The target is UPF0102 protein HRM2_30940 from Desulfobacteraceae.

Target sequence: MENQKQRLGRLAEDAAQAFLENQGFTIVERNYRTRVAEIDIVAKEAETLVFVEVKARGAFSRGGPREAVSLAKQQKIILGARFFLMERGLVDVRVRFDVVAVYEENNAFRIELIRNAFQTD

Starting nanobody, numbered sequentially like the target: QVQLQESGGGLVQPGGSLRLSCAASGFRPSISAMGWFRQAPGKEREFVAASNLSDGSTNYADSVKGRFTISTDNAKNTVYLQMNSLNSGDTAVYYCAAGIVIYPSGKLAFAFQYWGQGTQVTVSS

Co-folded model of the target and the binder:
């Protein structure tokens, strides 16, 4: 049985995907994993490859999804993106790192796309 | 460019009623849901009510069930919130929202991405 926290996370990722598709993104891959990183959604907006972190909050969560992605998590996502690009032989591709903030209440989601939420140095 | 504009807020005594309106312009064909959220001072924005624009089905927060009614006029791209039996807990800024219907795990839900500026509702004696 899926516990409530796992269910909220899965529902939030499904909602984020549906939201991004409505905004004209094409979903390339969900839950991309390497030994060192996990990326929630890999998508394209026009010619830009977008690596998306989904942050979810329910009624019982501490903090809000607008809280910044930690520096450690940012580094892991950036590393995962580099592995993704290498694995597929992609060069000279525009990349961006976005956050989709998802607040769930009573089977409704308030969704916010934070474009360019963090960048490589 | 979806634009949402709320109206109808104001001051009302406990037990009273108000009707909020939200006019939408720039409506995109992919929009399939409209709804209302509210935010009291110092609190997070919370869901109030939603309507599925394709079949007219509705969903309400438990705290407003039986007192509030959401309705739509699709010819005018307008959603309404009839608020009856108001109490002090209903004091908040009310935000109109538009978005889409989704089915996570086969269960109907609403994902809202467009927001109005809000209208103040104050319930005081």

All structures and binding effects described here are computed, and however reasonable they look, none has been measured.

The mutant P104->D ranks worse than the starting sequence. In the binder's CDR3, P104 rests against the target's L11 and F109, and with aspartate there the model cannot place the binder reliably. A carboxylate is probably a poor partner for these nonpolar residues, and the loop also loses proline's rigidity.

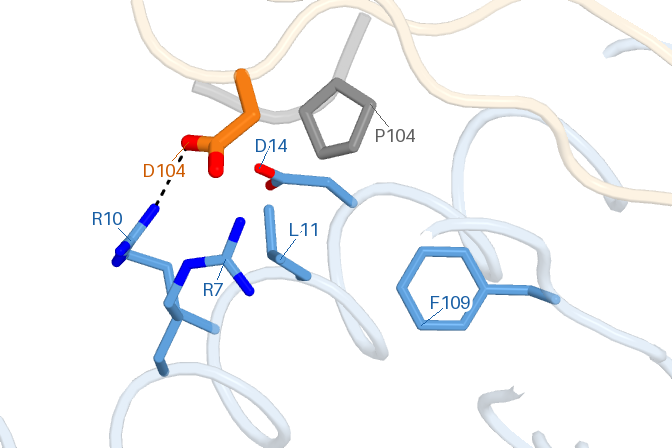
P104->D near target R10, L11, D14 and F109, with the old side chain gray, the new one orange and target residues blue. Throughout, dashed lines are the polar contacts of just the one model drawn; only those that persist from model to model count as bonds in the text.

With P104->A/F110->L/A111->R, predicted affinity is far lower. Besides the proline contact, these CDR3 mutations alter F110, whose backbone hydrogen-bonds to target N107 and F109 while it leans on target A108, and A111, which meets target I111. No dependable complex emerges. Arginine beside an isoleucine is a plausible liability, but the effects cannot be separated.

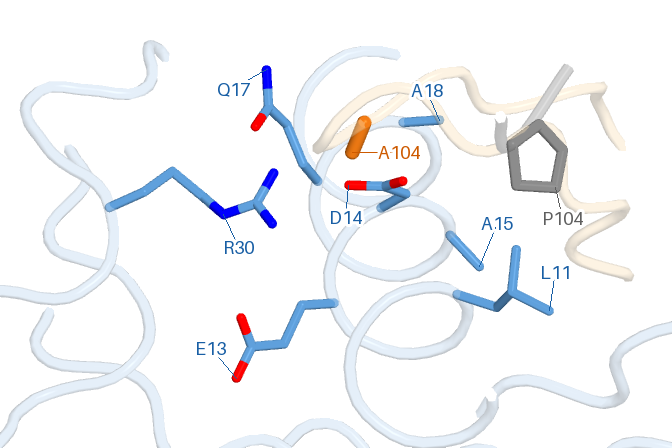
P104->A, overlaid on the parent's pose, near target L11, D14 and A15.

F110->D/Y114->V makes the modelled interface deteriorate sharply. Binder Y114 only grazes target Q23, so suspicion falls on position 110, where a small charged group replaces an aromatic ring. The mutant's placement is too uncertain to confirm this.

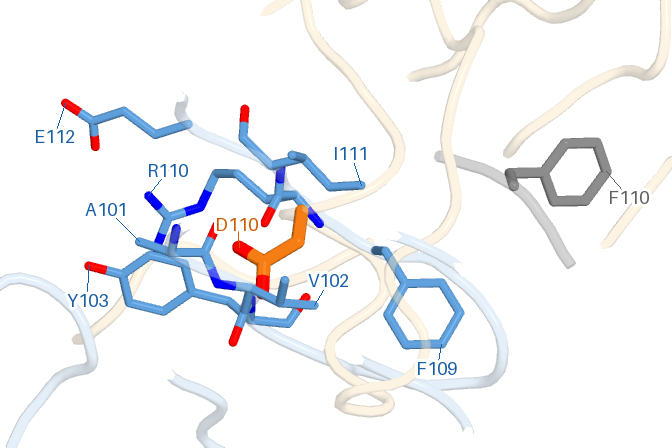
F110->D, overlaid on the parent's pose, near target F109, R110 and I111.

The mutant S105->P/L108->F/F110->N is much less likely to bind, by the model, and has no well-defined binding mode. In the parent sequence, S105 hydrogen-bonds to target R10 and L108 brushes target N107. Proline cannot offer serine's hydroxyl, and asparagine lacks the ring at 110. Either loss could matter, as could the added bulk at 108.

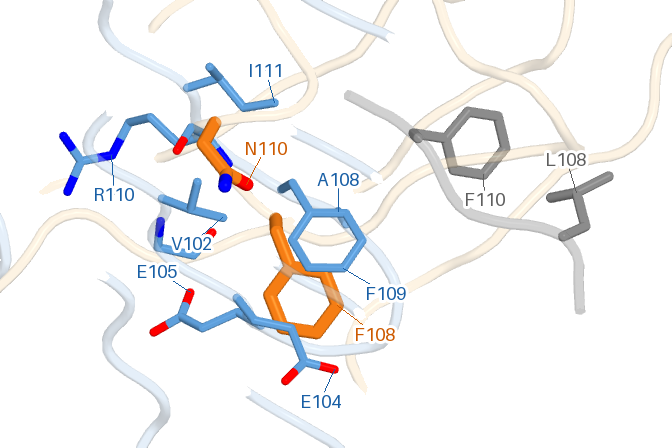
F110->N and L108->F, overlaid on the parent's pose, near target A108, F109 and R110.

Predicted affinity is lower for P104->E. As with aspartate, the complex becomes uncertain. A longer reach evidently does not make an acid a substitute for proline against target L11 and F109, and nearby target D14 may repel it.

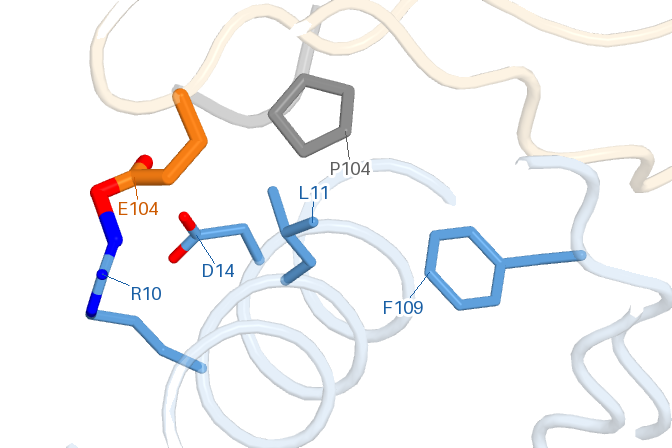
P104->E near target R10, L11, D14 and F109.

I100->Y/F110->G/A111->S ranks far worse, again without a reliable pose. Binder I100, in CDR3, normally lies against A18 and N22 of the target's helix, where tyrosine may be too large. Glycine at 110 could also loosen the backbone that pairs with the target, and serine adds polarity beside target I111.

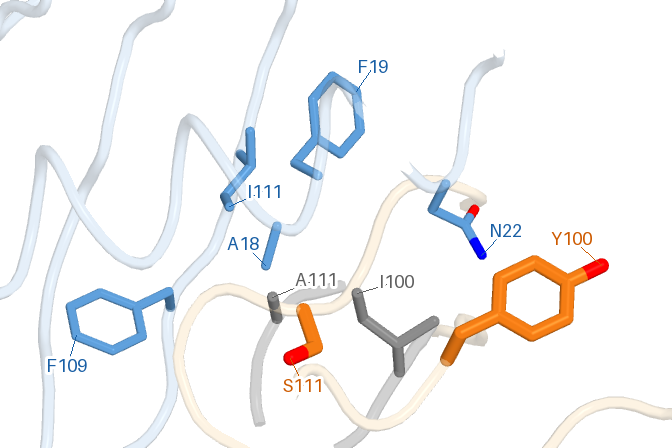
I100->Y and A111->S, overlaid on the parent's pose, near target A18, N22 and I111.

F110->Y leaves the modelled interface about as good as before. Tyrosine keeps the backbone hydrogen bonds to target N107 and F109 and the contact with target A108. The ring seems to suffice, and the hydroxyl finds no partner. The parent sequence retains phenylalanine.

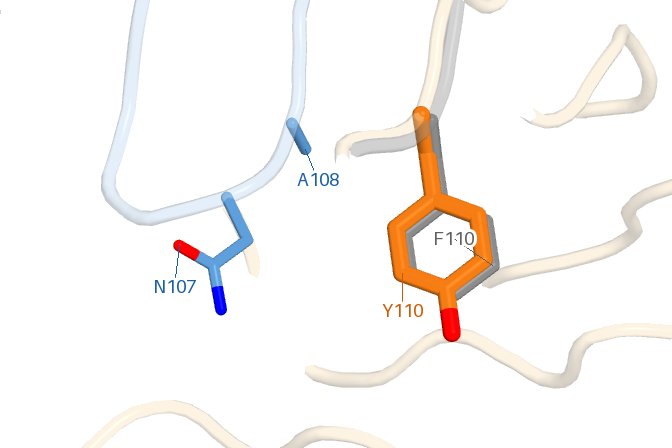
F110->Y beside target N107 and A108.

By the model, P104->G/S105->E/K107->S is less likely to bind. Binder K107 has no lasting contact to lose, and glutamate could in principle pair with target R10 in place of serine. Glycine, however, gives up proline's stiffness and its surface against target L11 and F109. That may outweigh any gain, though the pose is too doubtful to tell.

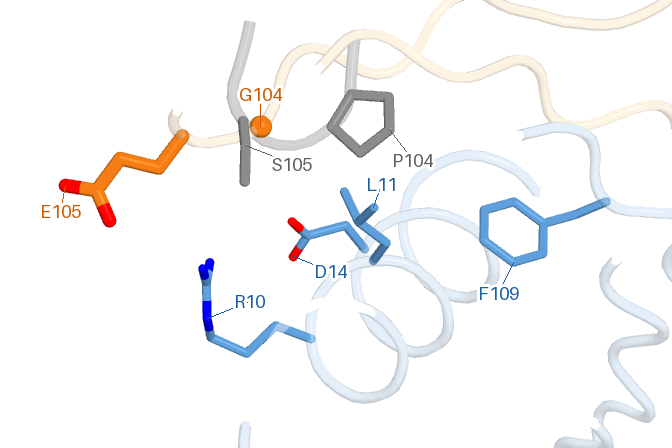
S105->E and P104->G near target R10, L11, D14 and F109.

With Q113->Y, the modelled interface improves greatly. Glutamine at this CDR3 position touches target F19 and hydrogen-bonds to target N22. Tyrosine preserves both interactions and adds packing against target N22 and I111, so it apparently bridges helix and strand while still satisfying a polar partner. Elsewhere, the binder's framework F37 gains contact with target R110, while binder F110 and A111 lose some packing. This mutant becomes the parent sequence.

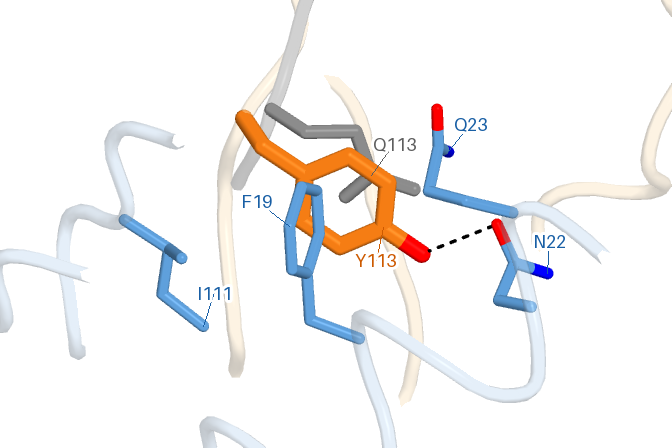
Q113->Y among target F19, N22, Q23 and I111.

P29->R/F112->W/Y113->F ranks far worse than the new parent. In CDR1, arginine touches target N22 much as proline does. Binder W112 keeps its backbone bonds to target F109 and I111 but loses the packing on target A108. Binder F113 still meets target F19 and I111 but no longer engages N22. The framework also gives up contacts with target R110 and E105, so the missing hydroxyl is only one possible cause.

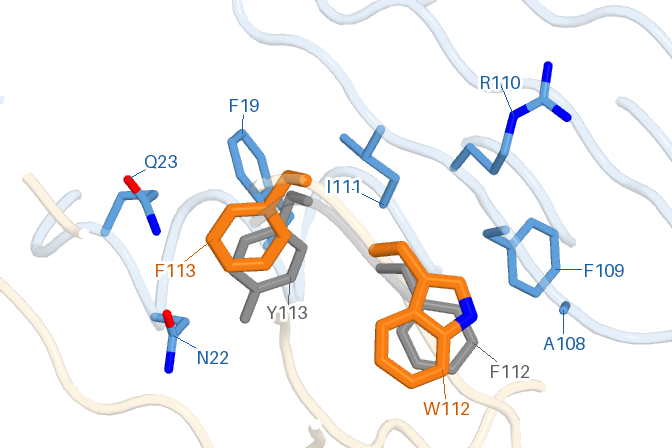
F112->W and Y113->F near target F19, N22, A108 and I111.

For P29->W/F112->W/Y113->R, predicted affinity falls steeply and no trustworthy complex forms. Arginine at 113 brings a charge to target F19 and I111, while the tryptophans add bulk beside target N22 and A108. Any of these could disturb the fit.

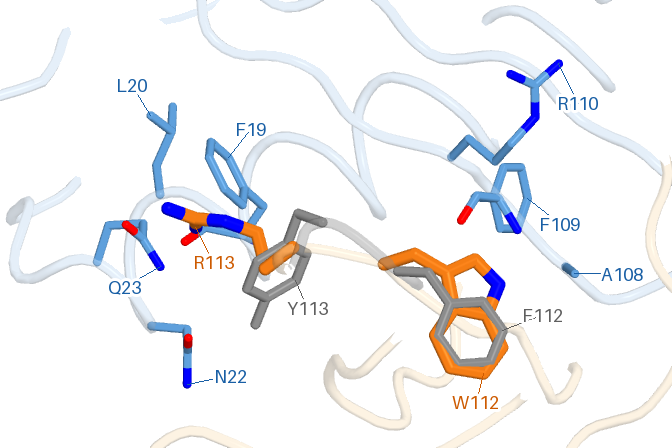
Y113->R and F112->W, overlaid on the parent's pose, near target F19, N22 and A108.

The modelled interface deteriorates markedly with S57->T/Y113->Q. Binder position 57, in CDR2, makes no steady contact as either residue, which points to the reversion at 113. Glutamine here reaches only target F19, abandoning N22 and I111, and neighbouring binder Y114 loses a hydrogen bond to target Q23.

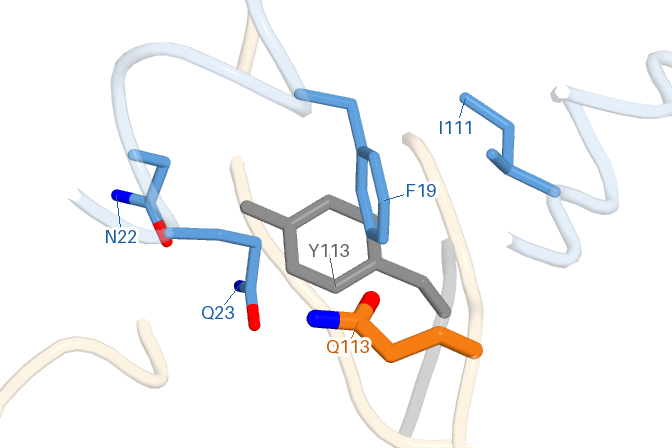
Y113->Q among target F19, N22, Q23 and I111.

F110->N/Y113->N is far less likely to bind, by the model. Binder N110 still makes the backbone bonds to target N107 and F109, so these do not strictly require a ring. Binder N113 contacts only target F19, suggesting that a short amide cannot span the site that tyrosine fills. Binder I100 also slips off target A18.

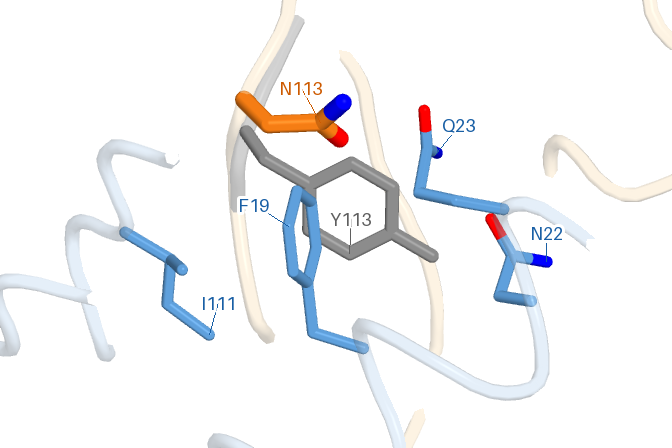
Y113->N among target F19, N22, Q23 and I111.

The mutant P29->V/F110->N/Y113->V also ranks far worse. Binder V29 scarcely reaches target N22, N110 loses the backbone bond to target N107, and V113 retains only target F19. A few contacts appear elsewhere, including a hydrogen bond from binder S105 to target D14, without compensating. Nonpolar character alone seems insufficient at 113, although the accompanying mutations cloud the comparison.

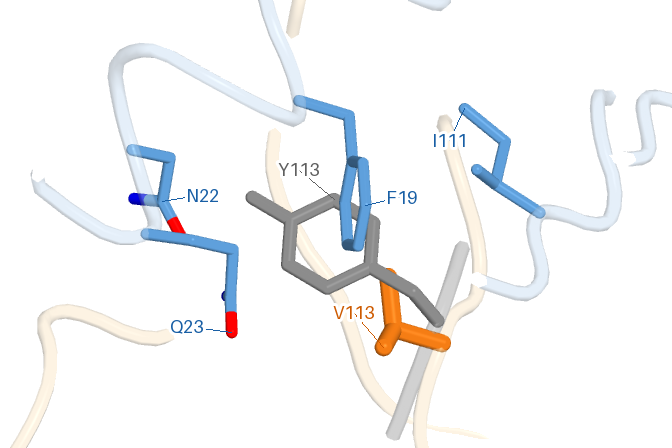
Y113->V among target F19, N22, Q23 and I111.

Predicted affinity is higher for A109->L/A111->L. Binder A109 touches target N107 and F109, and leucine extends this to target A108. Binder A111 by now only skims target F109 and I111, whereas leucine packs against both and reaches A15 in the helix. The larger side chains probably fill space that the alanines leave empty, though their separate shares are unknown. Binder S105 loses its bond to target R10, and binder K107 comes close to the similarly charged target R7. Both leucines pass into the parent sequence.

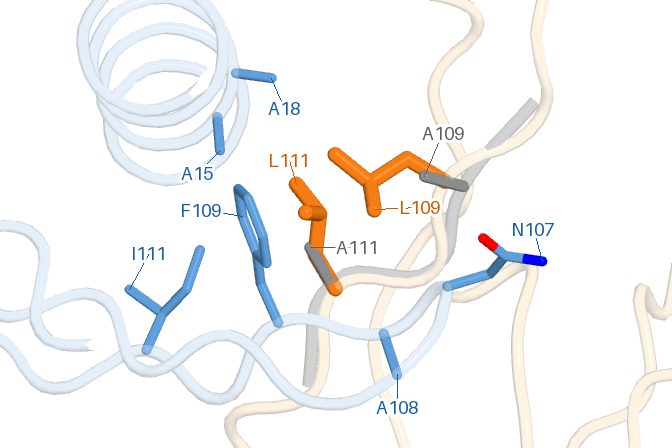
A109->L and A111->L near target A15, N107, A108, F109 and I111.

L111->H makes the modelled interface much worse. Histidine touches the same target residues, A15, F109 and I111, so the local contacts do not explain the loss. A flat, polar ring probably suits this greasy recess less well than leucine, and binder I100 loses its packing on target A18 and N22.

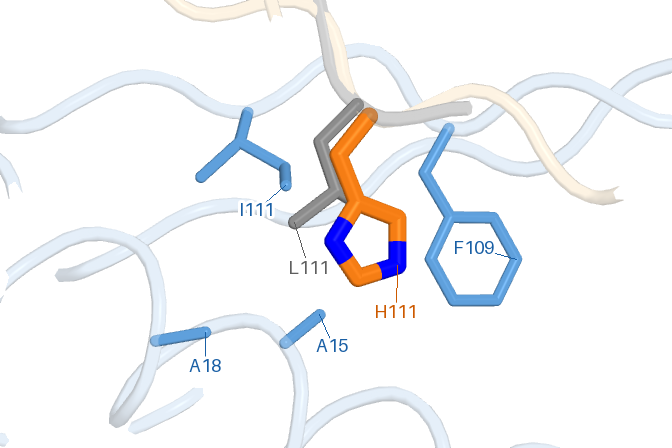
L111->H among target A15, A18, F109 and I111.

I102->L/P104->G/L108->I ranks far worse. Binder position 102 shifts from target A15 to D14 and A18, glycine at 104 lets go of target L11, and position 108 remains marginal. Binder L109 also loses contact with target N107 and A108. The result agrees with the other proline replacements, but the altered branching at 102 may contribute.

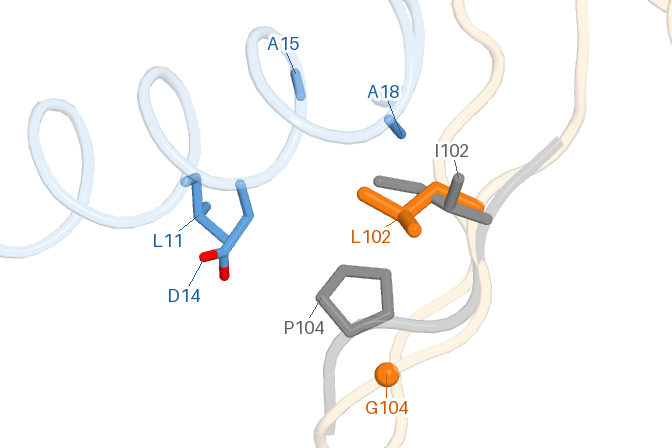
I102->L and P104->G near target L11, D14, A15 and A18.

S105->D/K107->I/F110->W is more likely to bind, by the model. Aspartate turns the binder's faint contact with target R10 into a salt bridge. Isoleucine removes the positive charge near target R7 and only brushes the surface. Tryptophan keeps the backbone bonds to target N107 and F109 and packs on target N107 as well as A108. Binder N59, in CDR2, also gains hydrogen bonds to target N106. Each mutation is chemically reasonable, but none is tested alone. All are kept.

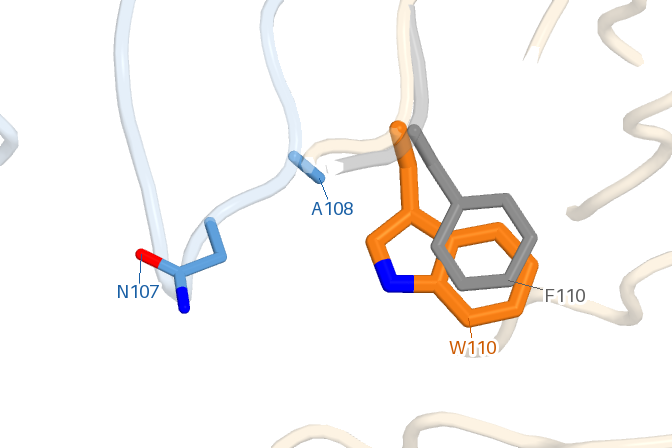
F110->W beside target N107 and A108.

This mutant is the best design overall and ranks far better than the start, with a confidently predicted interface. It carries S105->D/K107->I/A109->L/F110->W/A111->L/Q113->Y.

Final sequence: QVQLQESGGGLVQPGGSLRLSCAASGFRPSISAMGWFRQAPGKEREFVAASNLSDGSTNYADSVKGRFTISTDNAKNTVYLQMNSLNSGDTAVYYCAAGIVIYPDGILLWLFYYWGQGTQVTVSS

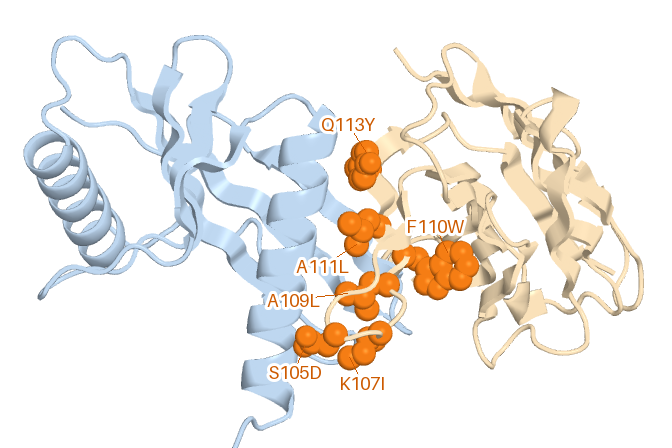
The final complex, with the target pale blue, the binder pale orange and side chains that differ from the start as orange spheres.

For this target, the predictions favor a CDR3 that pairs through the backbone of positions 110 and 112 with target N107, F109 and I111, while its side chains cover the adjoining helix. The clearest preference is tyrosine at binder 113, packing on target F19 and I111 and hydrogen-bonding to N22. Leucines suit binder 109 and 111, and an aromatic ring suits 110. Binder I100, I102, P104 and F112 are best retained, with the evidence strongest for the proline. Near target R7 and R10, the model appears to prefer an uncharged residue at binder 107 and aspartate at 105. It disfavors acids at 104 and histidine at 111, and, judging from combined mutants, small or polar replacements at 110 and side chains at 113 that cannot reach both helix and strand.